User: The target is a PTS EIIA type-2 domain-containing protein: MKIDERFEKISYTNQSNLIDQISDLIMKKEPRLSKKAILQDIDVRNKLGEGLMSSTVLSMHIQDKLVQHDMVLYINLNRSFSYSSMTLHQKFNINKLVIIVVNPEHQLDHLSKLEDFIEN

The starting binder is a nanobody: QVQLQESGGGLVQAGGSLRLSCTTSGFSMGSYAMSWFRQAPGEEREFVGAISSSSDIIYYADSVKGRFTISRDNAKNTFYLQMNSLKTEDTAVYYCAAGFAFSVDPAGYDYWGQGTQVTVSS

Folding the sequences together gives this model.
């Protein structure tokens, strides 16, 4: 199945607002997912490891059987936020997010735009 | 189709050095965090070290810090573990792993190699 790769820009104000905006983007394409389910999926995956892809890029992974069309959101933030890594005992200024939304029963496709997004 | 293949394992005397390689195919290495884990018989897989997708974060387990060095060459799709000052406690099967974000937990990685045996004799 071909994964849908999309670029978005988000105005960062605080963590709660950021999560609301991300949830709205996801639910627009996946109306069977609730905001509560999205938050729960993010929390479950975060317990398996931190989402750092680089010193400035953070990922969030939503894995849910209700997902019909796998997608990834490449998000540029207009303002960095501080992320404190428990594993590394360091703070990082995050200005980009990668939101991965997949059905666990689907084979994961290649994320053809990920490397360029992280580096630029 | 993603594949990871370790090589470079073998028998080495304590105090010696060994370099492991992990060649990858089916994905762009620069898009992924890469990690080395190891497993001795009867034990769980133990984190050795990891490098972020952009290579600006490198992190080692305390047990190997200062002795082991992780690096990679994205143009060659190859990920390395340089092991110096080897101890008998380093005897294990060594695995390379890839995932979107680095983790100290094996569950955080999506792709794994088959492993290569390192045996350190006293």
């Amino acid at each position: 199945m071909k994964i849908d790769e999309r670029f978005e820009k988000i105005s960062y104000t605080n963590q709660s607002n950021l999560i609301d905006q991300i949830s709205d983007l996801i639910m627009k394409k996946e109306p069977r997912l609730s905001k509560k389910a999205i938050l729960q999926d993010i929390d479950v995956r975060n317990k398996l490891g931190e989402g750092l892809m680089s010193s400035t890029v953070l990922s969030m992974h939503i894995q849910d059987k209700l997902v019909q069309h796998d997608m990834v959101l490449y998000i540029n933030l207009n303002r960095s936020f501080s992320y404190s890594s428990m594993t590394l005992h360091q703070k990082f200024n995050i200005n980009k997010l990668v939101i991965i939304v997949v059905n666990p029963e689907h084979q994961l496709d290649h994320l053809s735009k990920l490397e360029d997004f992280i580096e630029n | 189709q993603v594949q990871l293949q370790e090589s470079g394992g073998g028998l080495v005397q304590a105090g010696g050095s060994l370099r492991l390689s992990c060649t990858t195919s089916g994905f762009s290495m620069g898009s992924y965090a890469m990690s080395w884990f190891r497993q001795a018989p009867g034990e769980e897989r133990e984190f050795v070290g990891a490098i972020s997708s952009s290579s600006d974060i490198i992190y080692y387990a305390d047990s190997v810090k200062g002795r082991f060095t992780i690096s990679r060459d994205n143009a060659k799709n190859t990920f390395y573990l340089q092991m110096n000052s080897l101890k008998t406690e380093d005897t294990a099967v060594y695995y390379c792993a890839a995932g979107f974000a680095f983790s100290v937990d094996p569950a955080g990685y999506d792709y794994w190699g088959q492993g290569t045996q390192v045996t350190v004799s006293s």

How does it sit?

Model: Every structure and binding outcome here comes from computational prediction, not measurement. Numbering is sequential along each chain, not by an antibody scheme.

CDR2 lies against target loop residues Leu52 to Ser55, plus Thr87, Leu88 and Phe92. CDR3 meets the target's Leu48, Gly51, Leu52 and a hydrophobic patch around Leu111, while CDR1 reaches helical target residues Leu114 and Glu115. Each variant mutates the best binder so far, the template.

User: Is Y59A with G108N bad news for binding?

Model: Yes, predicted binding falls, so the template stays. Binder Tyr59 rests against target Thr87 and Leu88, while binder Gly108 grazes target Arg45 and Leu48. The variant has no reliable pose. Losing the aromatic ring may hurt, but neither mutation is isolated.

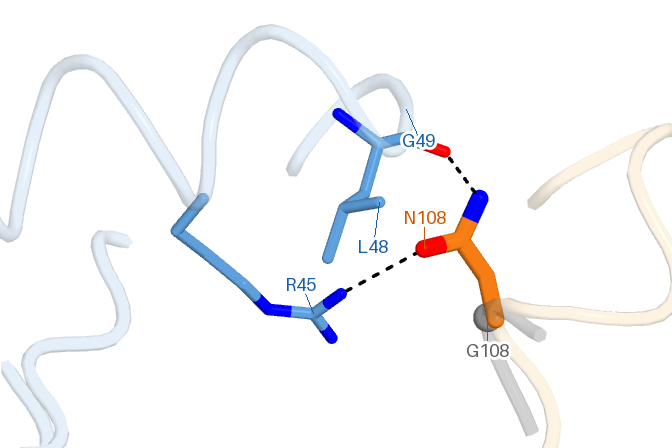
G108N near target Arg45, Leu48 and Gly49, with the old residue gray, the new orange and target residues blue. Here and below, any dashes link polar atoms that lie close in one sampled model; the description keeps to bonds found in a majority of the models.

User: Compared with the template, does I57H improve binding?

Model: No, predicted binding declines. Binder Ile57, which stays, nestles among target Leu52, Ser54, Ser55, Leu88 and Phe92. Histidine cannot be placed confidently and probably suits this largely greasy site less well.

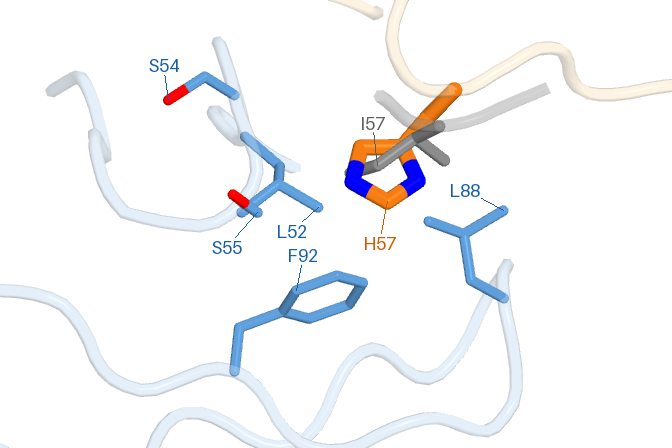
I57H among target Leu52, Leu88 and Phe92.

User: Does the D56I, F100G, G108F variant enhance binding?

Model: No, it reduces predicted binding and is dropped. Binder Asp56 hydrogen-bonds to target Ser55, and binder Phe100 covers the hydrophobic patch. The mutations remove both side chains and add bulk at binder position 108. The resulting pose is uncertain, and any of the three could be responsible.

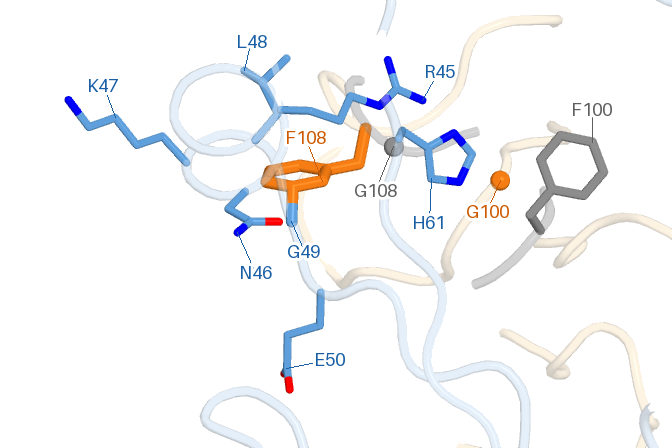
F100G and G108F with target Arg45, Leu48 and His61.

User: Does S103V leave binding unchanged?

Model: No, modelled binding goes down. Binder Ser103, which stays, hydrogen-bonds to the backbone of target Leu48. Valine has no dependable placement, perhaps because it replaces a hydroxyl with branched bulk.

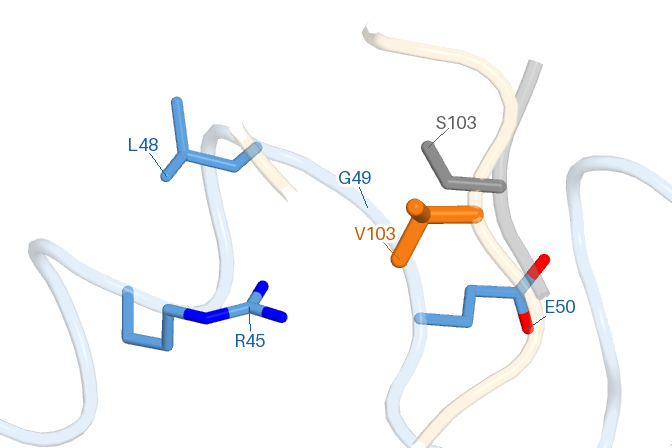
S103V near target Leu48 and Gly49.

User: Is S54D bad news?

Model: Yes, it is predicted to weaken binding and is discarded. Binder Ser54 brushes target Met53, Ser54 and Ile118. Aspartate's position is unresolved, but a charge may be unwelcome beside the two hydrophobic residues.

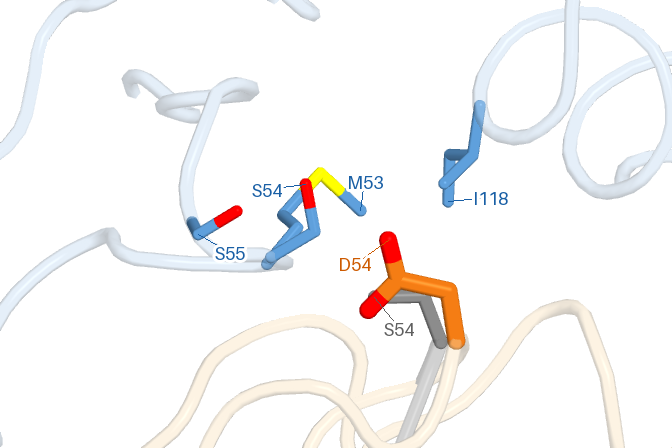
S54D near target Met53, Ser54 and Ile118.

User: Does S53R improve on the template?

Model: No, computed binding declines. Binder Ser53, which stays, hydrogen-bonds to the backbone of target Met53. Arginine yields no trustworthy pose and may be too large for such a close approach.

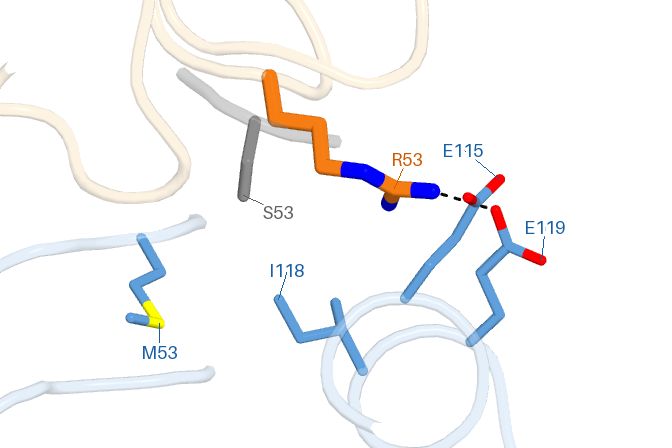
S53R near target Met53, Glu115 and Glu119.

User: Does D56S enhance binding?

Model: Yes, it enhances predicted binding and becomes the template. Aspartate's packing and hydrogen bonds at target Ser55 give way to glancing contact. Elsewhere, a hydrogen bond to target Met53 shifts from binder Ser53 to binder Ser54, binder Tyr32 gains target Leu108, and binder Phe100 trades target Met53 for His61. The benefit may lie in this resettling.

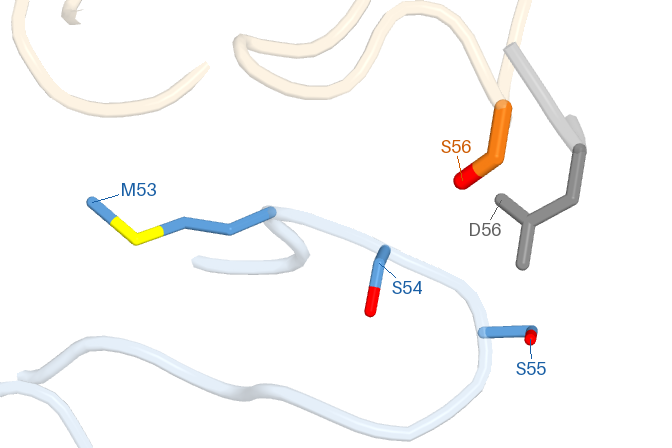
D56S beside target Met53, Ser54 and Ser55.

User: Do F100L, D105N and G108L together leave binding unchanged?

Model: No, predicted binding goes up, and all three carry forward. Binder Leu100 keeps only target Leu111 from phenylalanine's partners. However, two previously marginal positions engage: binder Asn105 hydrogen-bonds to the backbone of target Leu48, and binder Leu108 lies against target Arg45, Leu48 and Gly49. Binder Ser56 also gains a bond to target Ser55. This variant cannot apportion the credit.

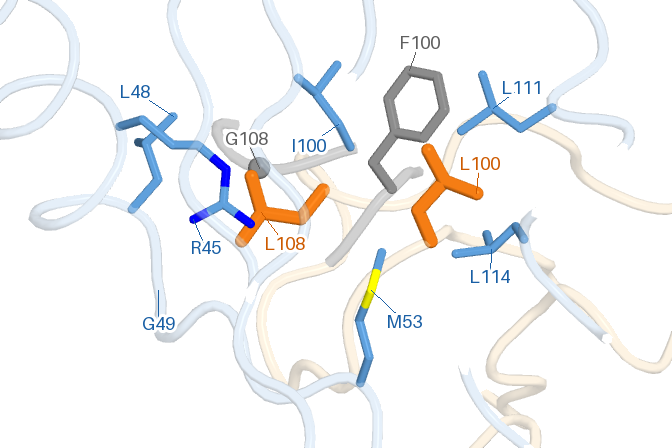
F100L and G108L with target Arg45, Leu48 and Leu111.

User: Is I57S bad news?

Model: Yes, predicted binding drops sharply, so binder Ile57 stays. Serine has no reliable pose and is probably too small and polar to replace the packing against target Leu52, Leu88 and Phe92.

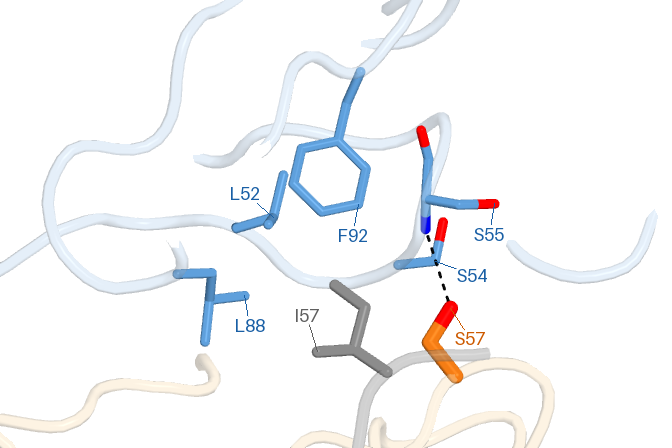
I57S among target Leu52, Leu88 and Phe92.

User: Against the current template, does S56D improve binding?

Model: Yes, modelled binding improves, and aspartate returns to the template. It keeps serine's bond to the backbone of target Ser55, adds another to that residue, and presses against target Ser54 and Ser55. The opposite mutation is favored in the starting design, so the preference apparently depends on the binder's other residues.

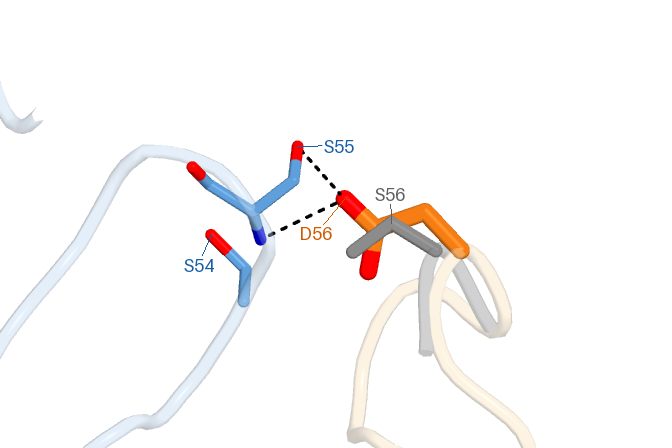
S56D beside target Ser54 and Ser55.

User: Does D56T enhance binding?

Model: No, it greatly reduces predicted binding, so binder Asp56 stays. Threonine retains the bond to the backbone of target Ser55 but loses the second bond and the packing, plausibly because it lacks the carboxylate's reach.

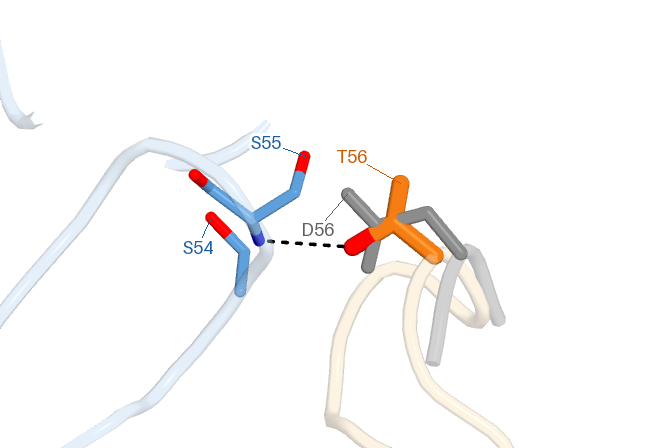
D56T beside target Ser54 and Ser55.

User: Does S54I leave binding unchanged?

Model: No, computed binding goes up, making this the template. Where serine only skims target Ser54 and Ile118, isoleucine settles against both. Together with the aspartate result here, this suggests a preference for nonpolar bulk.

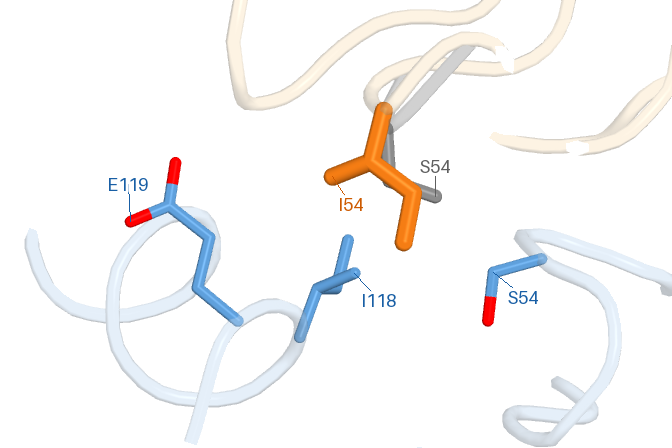
S54I beside target Ser54 and Ile118.

User: Is N105D bad news?

Model: Yes, predicted binding is far weaker, so binder Asn105 stays. The bond to the backbone of target Leu48 disappears, and binder Ile57 and Tyr59 lose target Leu88 and Thr87, respectively. A likely reason is that asparagine can donate a hydrogen bond to a backbone carbonyl, whereas a carboxylate cannot.

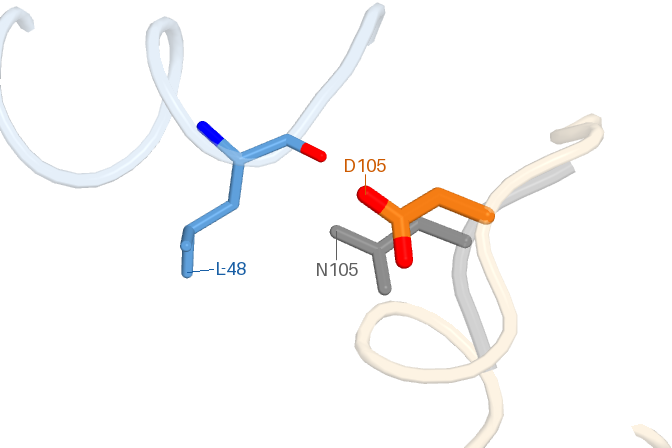
N105D beside target Leu48.

User: Does combining G30K, A101W and V104G improve on the template?

Model: No, predicted binding declines steeply, and none is kept. Binder Lys30 turns a faint touch into packing on target Glu115 and a salt bridge to Glu119. Binder Trp101 extends beyond alanine's partner, target Gly51, to target residues including Arg45, Ser59 and His61. Binder Gly104 loses a light contact with target Thr87, and packing on target Gly49, Leu108 and Leu114 is lost elsewhere. Tryptophan might displace its neighbors, or glycine loosen the loop, but the contacts do not settle it.

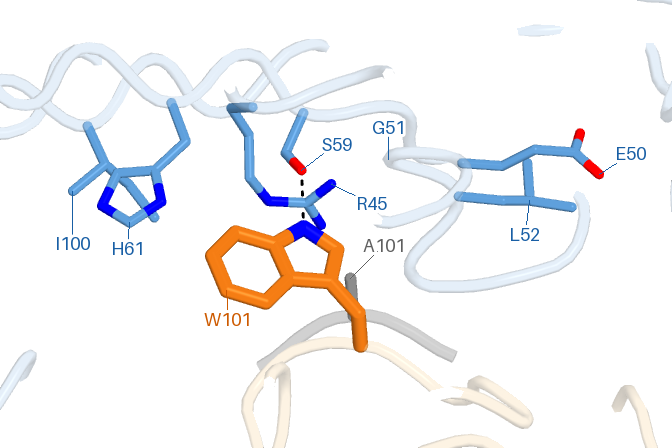
A101W among target Arg45, Gly51, Ser59 and His61.

User: Does G99V with F102L enhance binding?

Model: Yes, it enhances predicted binding, and both join the template. Binder position 99 has no persistent target contact before or after. Binder Leu102 keeps the backbone pairing with target Leu52 but loses phenylalanine's contact with target Leu88, and binder Leu108 loses target Gly49. These contacts do not explain the gain.

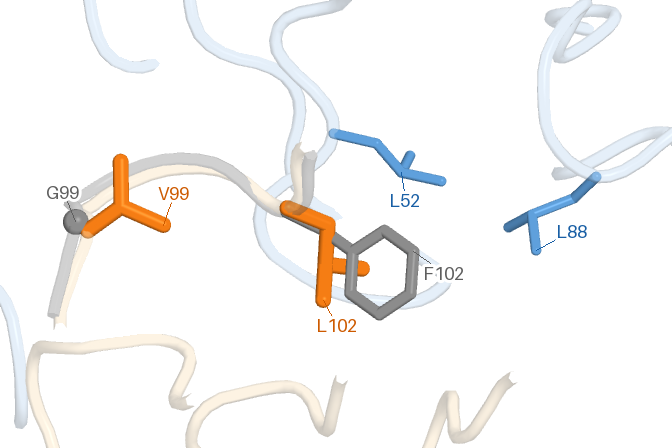
F102L and G99V with target Leu52 and Leu88.

User: Does A101S leave binding unchanged?

Model: Yes, predicted binding is about the same, so binder Ala101 stays. Serine still rests on target Gly51 and adds hydrogen bonds to its backbone and to target Ser59. These may only repay the cost of taking a hydroxyl out of water.

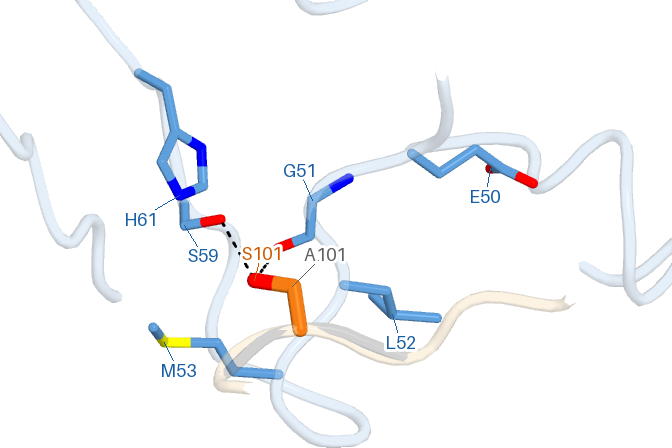
A101S near target Gly51 and Ser59.

User: Which design ranks best overall?

Model: The one carrying S54I, G99V, F100L, F102L, D105N and G108L, which has a confidently modelled interface and far better predicted binding than the start: QVQLQESGGGLVQAGGSLRLSCTTSGFSMGSYAMSWFRQAPGEEREFVGAISSISDIIYYADSVKGRFTISRDNAKNTFYLQMNSLKTEDTAVYYCAAVLALSVNPALYDYWGQGTQVTVSS

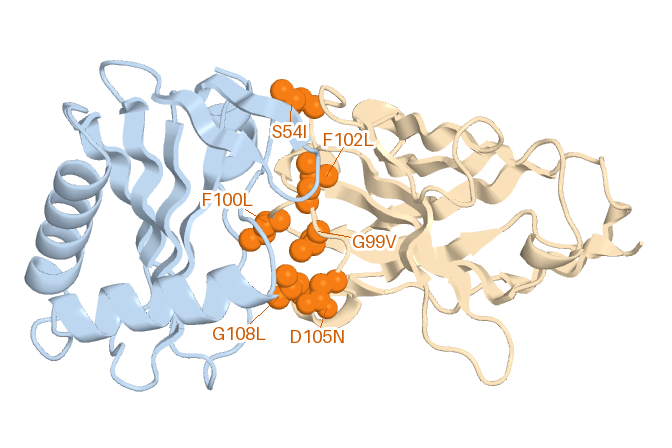
The final complex, with the target pale blue, the binder pale orange and side chains that differ from the start as orange spheres.

User: What does this target want from a binder?

Model: The predictions favor hydrophobic packing around hydrogen bonds to the target's backbone. In CDR2, that means Ile57 against target Leu52, Leu88 and Phe92, Ile54 against target Ile118, and probably Tyr59 over target Thr87 and Leu88. With the mutated CDR3, binder Asp56 is the preferred partner for target Ser55.

In CDR3, they favor a neutral donor, Asn105, for the backbone of target Leu48. Binder Leu108 packs nearby and binder Leu102 pairs with the backbone of target Leu52, though neither mutation is assessed alone. Binder position 101 accepts small residues, alanine or serine.

They disfavor polar replacements at binder position 57, aspartate at 54 or 105, threonine at 56, and swapping the serines at 53 and 103 for arginine and valine, respectively. Extra contacts alone do not ensure better predicted binding.